# Fitting a nanobody to a DUF1330 protein

How can a binder cover greasy side chains while also accommodating nearby charges and backbone polar groups? That is the problem posed by this site, where helix meets strand on a DUF1330 domain-containing protein from Enterobacteriaceae.

Target sequence: MLHDKSAYLVGNFTITNPLLMKEYLAQAGPLVQTFGGKMVLSTDALKPLEGSAQAVFIIIQFPDMEKASSFYQSEEYAPVKQLRIEATTGGFLALTDDQSAHN

Starting nanobody: DVQLVESGGGSVQAGGSLRLSCAASGKTLSRISVGWFRQAPGKEREGVAAGRWSLGLEYYADSVKGRFTVSLDNAENTVYLQMNSLKPEDTALYYCAADRHGSLFLGLPNYYDYWGQGTQVTVSS

The two are predicted to dock like this:
């Protein structure tokens, strides 16, 4: 009995090496597609109101948490992930679903 | 939200040059992903060149690197594709496309929501 709740990869970062980021994006884009992901929000002008945050904010929607987790943990993504880590600073990367009843 | 109008296609001999234009209304192009794609008969649509200029990101297909240049004119809200040293294999219907979410994944057609009607480029020997 598995449910099909959408999952979301939420990212917040500053790009510090645009050339390396370009390499990351070229490799990550096809992998995200393979796991059924699509970009549903992207901005480079996030306006922090409270706390601290970076200017780039993204949301990628996946069909479910299994797909999102499998993407992030895949052998194919592991070396690609390192490009993003070297190309960016600050912020966070996180996964969530949209219908969690954790209370 | 975004309307895209291509122009500049035509016929040219191999070794020649063409400049394609993509004029946009509705959105400032520098903060969204805008790109050029092409499709030859019997082939899949492929990314040629694209940009997200507010982030300093550009994409070029390997087959066009060094020959094609994509650029943005902020004042005209127009994206250009300068095509130099054209080859017969560059013959295709060229499309301008944009993604309203400003996708970071440049040059991949499935990430683009808005498409122009296309302009034909024909390169003869």
């Amino acid at each position: 009995m598995l449910h099909d709740k959408s999952a979301y990869l939420v990212g917040n970062f500053t790009i510090t090496n645009p050339l390396l980021m370009k390499e990351y994006l070229a490799q990550a884009g096809p992998l995200v597609q393979t796991f059924g992901g699509k970009m549903v929000l992207s901005t480079d002008a996030l306006k922090p109101l409270e706390g601290s945050a970076q200017a780039v904010f993204i949301i990628i929607q996946f069909p479910d948490m299994e797909k999102a987790s499998s993407f992030y943990q895949s052998e194919e993504y592991a070396p690609v992930k390192q490009l993003r880590i070297e190309a960016t600073t600050g912020g966070f990367l996180a996964l969530t679903d949209d219908q969690s009843a954790h209370n | 939200d975004v309307q895209l109008v291509e122009s500049g296609g035509g016929s040219v001999q191999a070794g020649g040059s063409l400049r394609l234009s993509c004029a946009a209304s509705g959105k400032t192009l520098s903060r969204i992903s805008v790109g050029w794609f092409r499709q030859a008969p019997g082939k899949e649509r492929e990314g040629v060149a694209a940009g997200r200029w507010s982030l300093g990101l550009e994409y070029y297909a390997d087959s066009v690197k060094g020959r094609f240049t994509v650029s943005l004119d902020n004042a005209e809200n127009t994206v250009y594709l300068q095509m130099n040293s054209l080859k017969p294999e560059d013959t295709a219907l060229y499309y301008c496309a944009a993604d309203r979410h400003g996708s970071l994944f440049l040059g991949l057609p499935n990430y683009y929501d808005y498409w122009g009607q296309g302009t034909q480029v024909t390169v003869s020997s």

All structures and binding effects here, however believable, are computed rather than measured. Numbering runs sequentially along each chain, not by an antibody scheme. Each round mutates the nanobody's running best and is compared with it.

## The binding loops and their target partners

With serine in place of Leu108, would you call the nanobody a stronger or weaker binder?

Prediction: Much weaker. In CDR3, Leu108 rests against Gly29 and Pro30 of the target's helix. The serine variant has no reliable modelled pose, perhaps because a small polar group covers this nonpolar patch poorly.

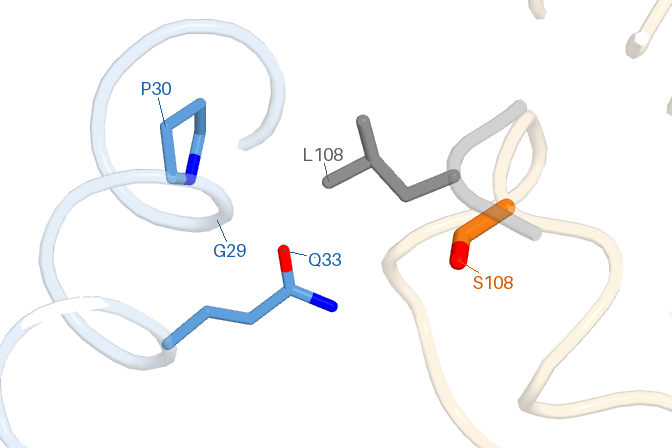
Serine in place of Leu108 near target Gly29, Pro30 and Gln33, with the old side chain gray, the new orange and the target blue. Dashes in these pictures mark polar contacts in a single prediction; some don't hold up in repeat predictions, and the text doesn't count them.

May I ask whether glutamine in place of Glu58, with proline in place of Leu104, is bad news for binding?

Prediction: Yes, bad news. Glu58 in CDR2 only grazes target Lys22, while Leu104 in CDR3 lies against target Leu25. Proline could distort the loop, but the variant's placement is uncertain and neither mutation is tested alone.

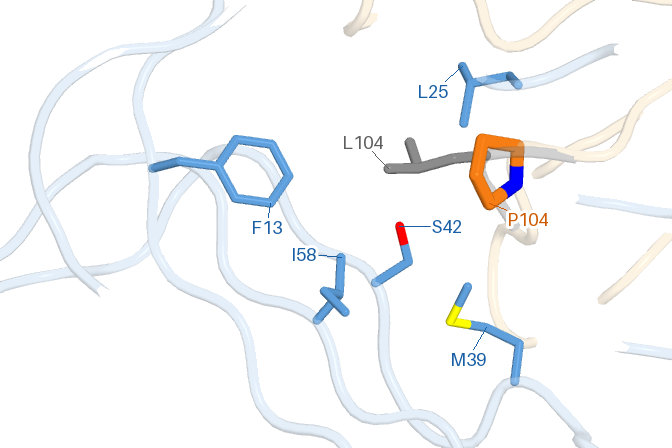
Proline in place of Leu104 near target Leu25, Met39 and Ser42.

Say we put leucine in place of Arg31. Gain, loss or no real change in binding?

Prediction: Loss. Arg31 in CDR1 forms a salt bridge with target Asp44. Leucine cannot pair with that charge, which may explain why no dependable pose emerges.

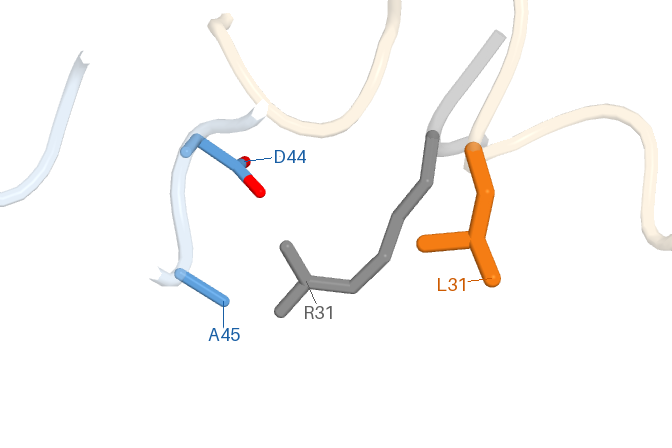
Leucine in place of Arg31 near target Asp44 and Ala45.

Is valine in place of Leu57 expected to enhance or reduce affinity?

Prediction: Reduce it. Leu57 in CDR2 just brushes target Pro18, Lys22 and Leu25. Shorter valine leaves the pose uncertain, a result those faint contacts hardly explain.

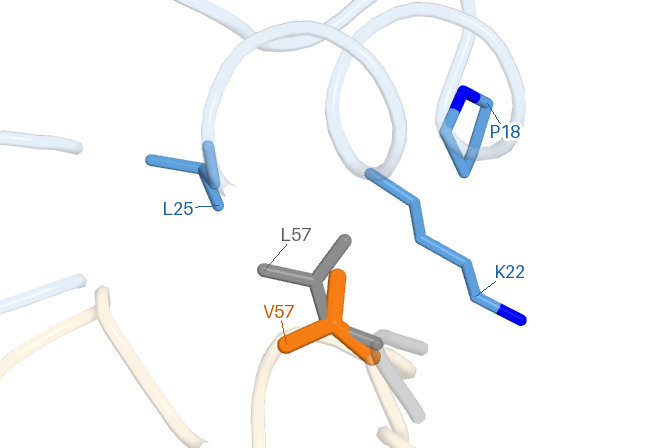
Valine in place of Leu57 near target Pro18, Lys22 and Leu25.

Would tyrosine in place of Leu57, with arginine in place of Ser103, strengthen the grip?

Prediction: No, it weakens greatly. Ser103 in CDR3 sits against target Met39, and Leu57 skims the helix. Either bulkier replacement might crowd the interface, but no trustworthy pose shows which. The starting design remains the running best.

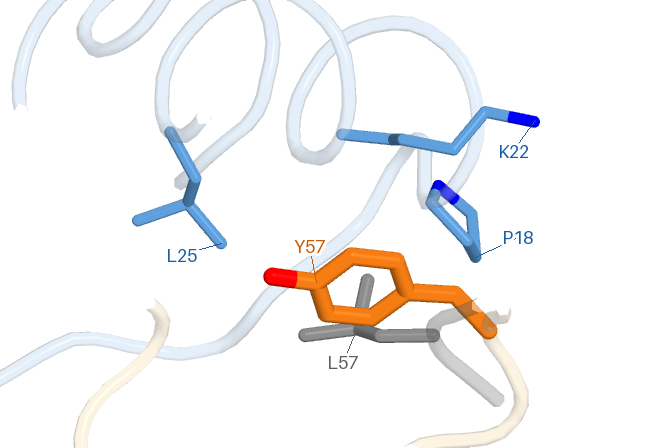
Tyrosine in place of Leu57 near target Pro18, Lys22 and Leu25, with the variant laid onto the earlier design's pose.

## The strand edge and the Asp44 patch

With glutamate in place of Tyr111, is the binder stronger or weaker?

Prediction: Stronger. Tyr111 in CDR3 touches target Gly29 and Gln33 and hydrogen-bonds to the Gly29 backbone. Glutamate bonds instead to the backbone of target Met39, on a strand, and binder Glu58 gains a salt bridge with target Lys22. The strand seems to suit this hydrogen-bond acceptor, and Glu111 joins the running best.

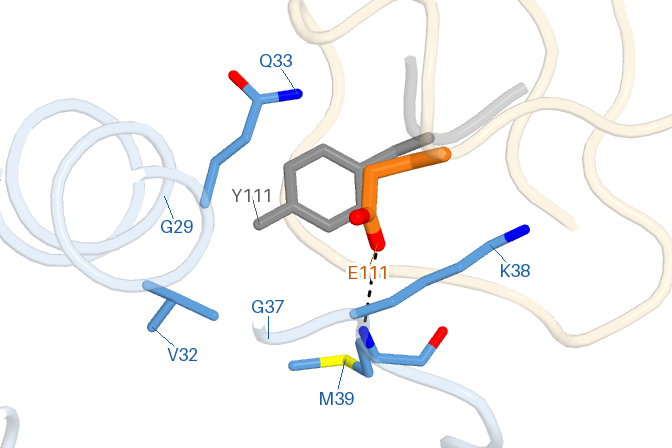
Glutamate in place of Tyr111 near target Gly29, Gln33, Lys38 and Met39.

Is tyrosine in place of Leu55, with leucine in place of Phe105, bad news for binding?

Prediction: Yes, very bad. Leu55 in CDR2 touches target Ile15 and Asp44. Phe105 in CDR3 nestles among target Leu25, Ala28, Gly29, Val32, Met39 and Ile60. Leucine may underfill that hydrophobic pocket, though the pose is unresolved and Tyr55 could share the blame.

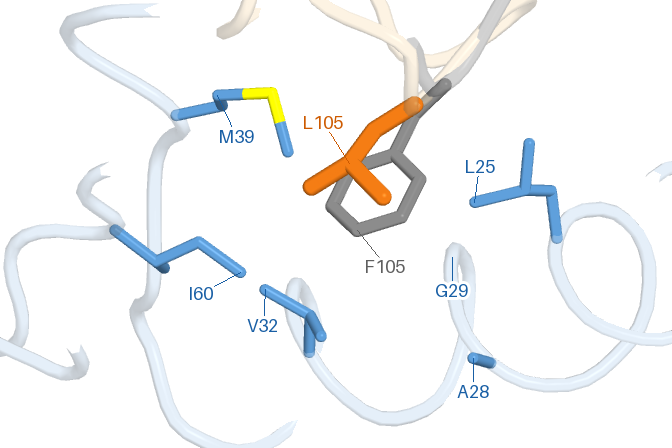
Leucine in place of Phe105 near target Leu25, Val32, Met39 and Ile60.

Say we put phenylalanine in place of Leu55 and glutamate in place of Arg100. Gain, loss or no real change?

Prediction: Gain. Where leucine meets target Ile15 and Asp44, the ring spreads across Ser42, Thr43, Asp44 and Val56. Position 100 in CDR3 makes no lasting contact either way. Binder Arg31 and Ser54 lose their bonds to Asp44, and Glu58 its bridge to Lys22. Broader packing may outweigh these losses, though the charge reversal could also contribute. Both mutations carry forward.

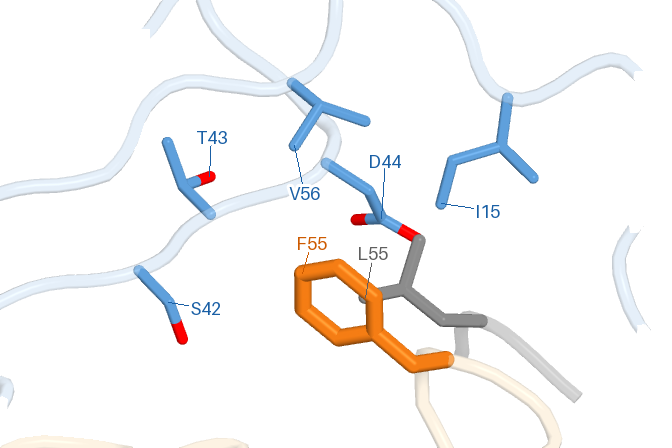
Phenylalanine in place of Leu55 near target Ile15, Ser42, Thr43, Asp44 and Val56.

Is tyrosine in place of Ser54, with proline in place of Phe55, expected to enhance or reduce affinity?

Prediction: Reduce it. Ser54 in CDR2 grazes target Asp44, whereas tyrosine finds no steady partner. Proline keeps only Asp44 from the ring's footprint, so lost packing is a plausible cause.

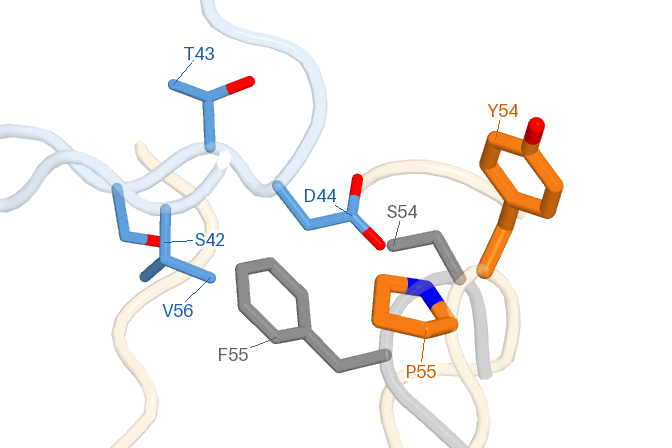
Proline in place of Phe55 and tyrosine in place of Ser54 near target Ser42, Thr43, Asp44 and Val56.

## The helix face and neighbouring strands

Would tryptophan in place of Leu104, with asparagine in place of Leu108, tighten the grip?

Prediction: No, it loosens. Tryptophan keeps leucine's contacts with target Leu25, Met39 and Ser42, reaches Val56 and hydrogen-bonds to Ser42. Asparagine trades target Pro30 for Gln33 and bonds to the Gly29 backbone. These added contacts do not explain the decline; burying polar groups may cost more than it returns.

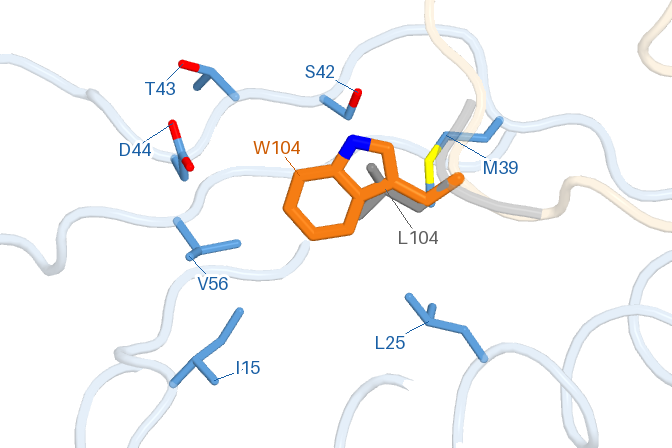
Tryptophan in place of Leu104 near target Leu25, Met39, Ser42 and Val56.

With arginine in place of Glu111, is the binder stronger or weaker?

Prediction: Much weaker. Both side chains lie against target Lys38, but the backbone hydrogen bond shifts from target Met39 to Gly37. Binder Asp113 loses its salt bridge with Lys38, and Leu108 leaves target Pro30. A positive charge beside lysine is probably unwelcome.

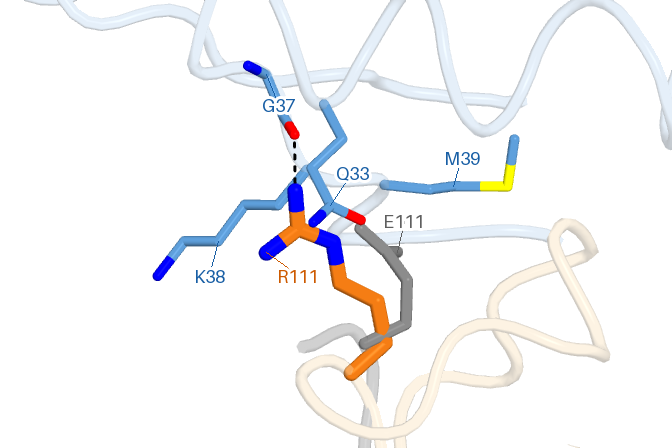
Arginine in place of Glu111 near target Gly37, Lys38 and Met39.

Is glutamate in place of Phe55 bad news for binding?

Prediction: Yes, very bad. The ring's packing gives way to a negative charge close to target Asp44, and binder Arg52 loses a hydrogen bond to target Ser42. Repulsion likely compounds the lost coverage.

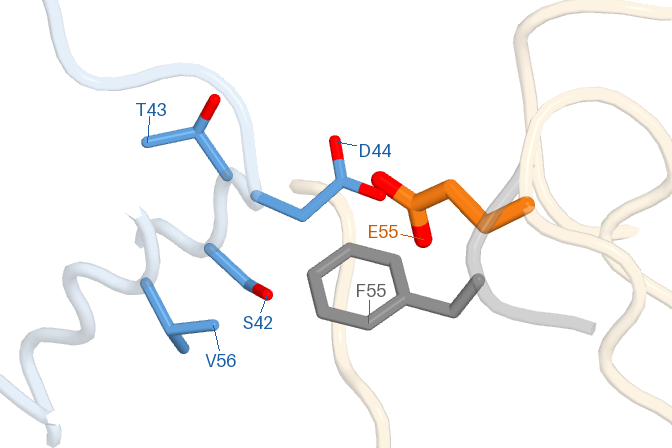
Glutamate in place of Phe55 near target Ser42, Thr43, Asp44 and Val56.

Say we put valine in place of Leu108 and glycine in place of Asn110. Gain, loss or no real change?

Prediction: Gain. Valine keeps target Gly29 and Pro30 and adds Gln33, which Asn110 in CDR3 previously leans on and glycine merely skims. Binder Leu57 now settles against target Lys22 and Leu25. The smaller pair may let the nanobody sit closer, and both enter the running best.

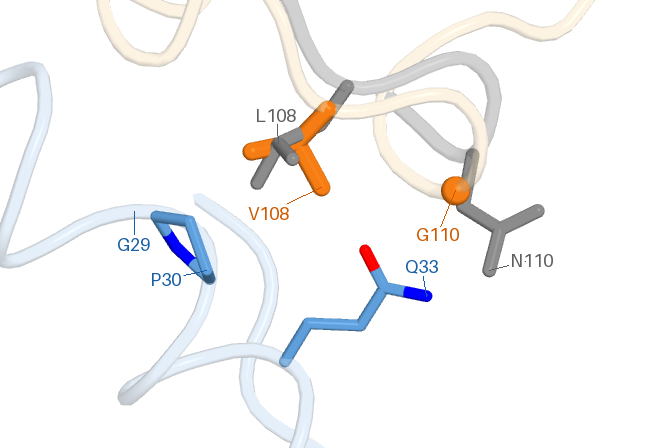
Valine in place of Leu108 and glycine in place of Asn110 near target Gly29, Pro30 and Gln33.

Is leucine in place of both Phe55 and Val108 expected to enhance or reduce affinity?

Prediction: Reduce it greatly. Position 55 loses target Thr43 and Val56, and position 108 loses Gln33. Binder Leu57 swaps target Lys22 for Met21. Binder Arg31 and Ser54 regain their bonds to target Asp44, but these apparently cannot replace the packing.

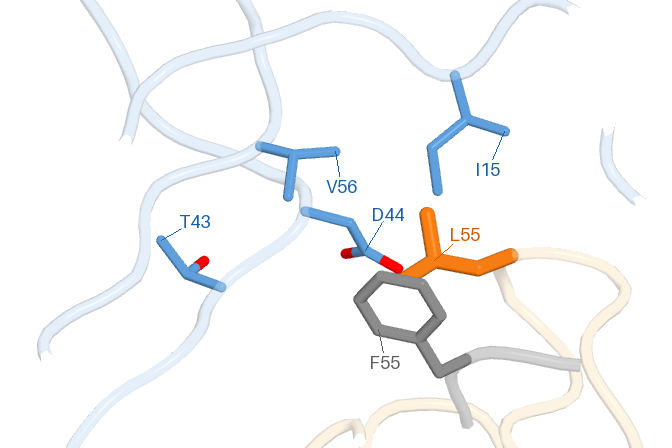
Leucine in place of Phe55 near target Ile15, Thr43, Asp44 and Val56.

Would lysine in place of Pro109, with leucine in place of Glu111, strengthen the grip?

Prediction: No, it weakens. Pro109 in CDR3 brushes target Gln33, while lysine makes no stable contact. Leucine touches target Gln33 and Lys38 but cannot supply glutamate's hydrogen bond to Met39. That loss may matter, as may freeing the loop from proline's constraint.

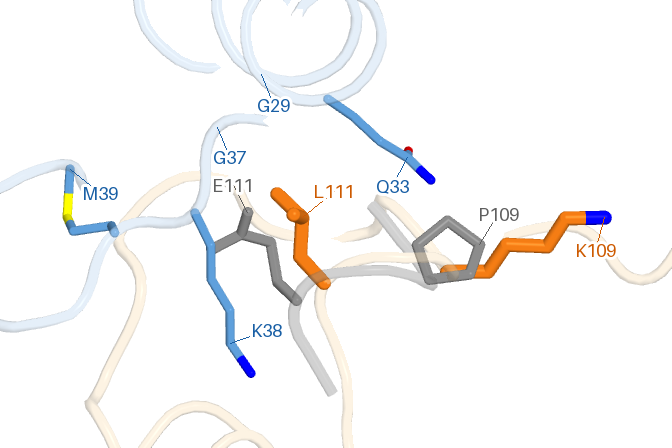
Leucine in place of Glu111 and lysine in place of Pro109 near target Gln33, Lys38 and Met39.

With tyrosine in place of Leu104 and leucine in place of Val108, is the binder stronger or weaker?

Prediction: Much weaker. Tyrosine keeps leucine's partners and adds target Ile58, while position 108 loses Pro30. Binder Gly56 gains a backbone hydrogen bond to target Lys22, but Phe55 slips off target Thr43 and Val56. The extra bulk may displace neighbouring loops.

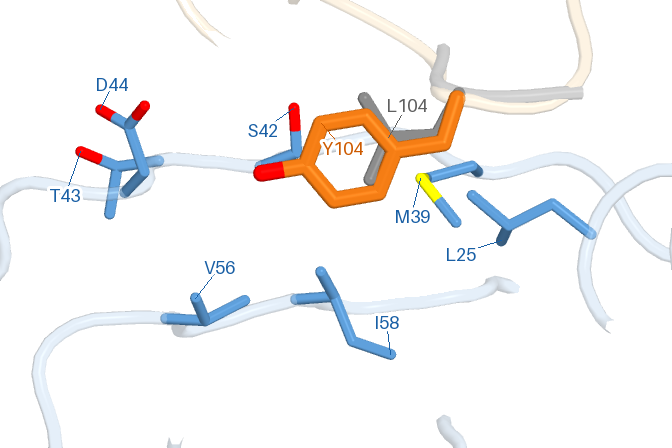
Tyrosine in place of Leu104 near target Leu25, Met39, Ser42 and Ile58.

## The whole interface

The overall best carries Phe55, Glu100, Val108, Gly110 and Glu111, and is predicted to bind far better than the starting nanobody.

Final sequence: DVQLVESGGGSVQAGGSLRLSCAASGKTLSRISVGWFRQAPGKEREGVAAGRWSFGLEYYADSVKGRFTVSLDNAENTVYLQMNSLKPEDTALYYCAADEHGSLFLGVPGEYDYWGQGTQVTVSS

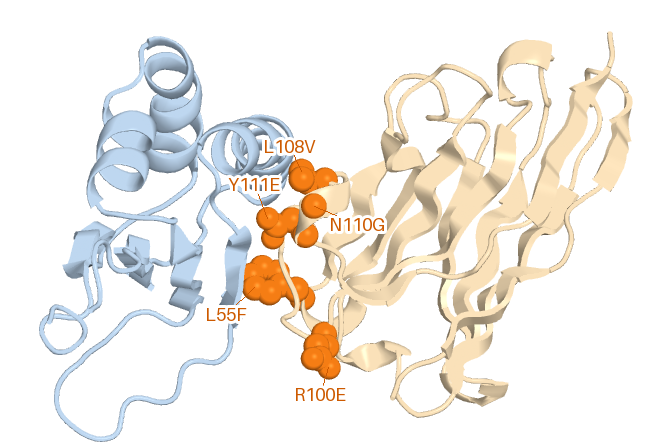
The final complex, with the target pale blue, the binder pale orange and side chains that differ from the start as orange spheres.

The predictions favor a nonpolar core: binder Phe105 in the pocket around target Val32 and Ile60, with Leu104 and Leu57 against target Leu25. They favor phenylalanine at 55, spanning target Ile15 to Val56, and compact Val108, paired with Gly110, against the helix.

Polar groups complete the modelled interface. Binder Arg52 and Gly102 hydrogen-bond to target Ser42, Glu111 bonds to the target's Met39 backbone, and Asp113 pairs with target Lys38.

The predictions disfavor negative charge at 55, positive charge at 111 and serine at 108. Designs with proline or large rings at 104 also fare worse, though always alongside another mutation. Here, extra contacts alone do not guarantee stronger predicted binding.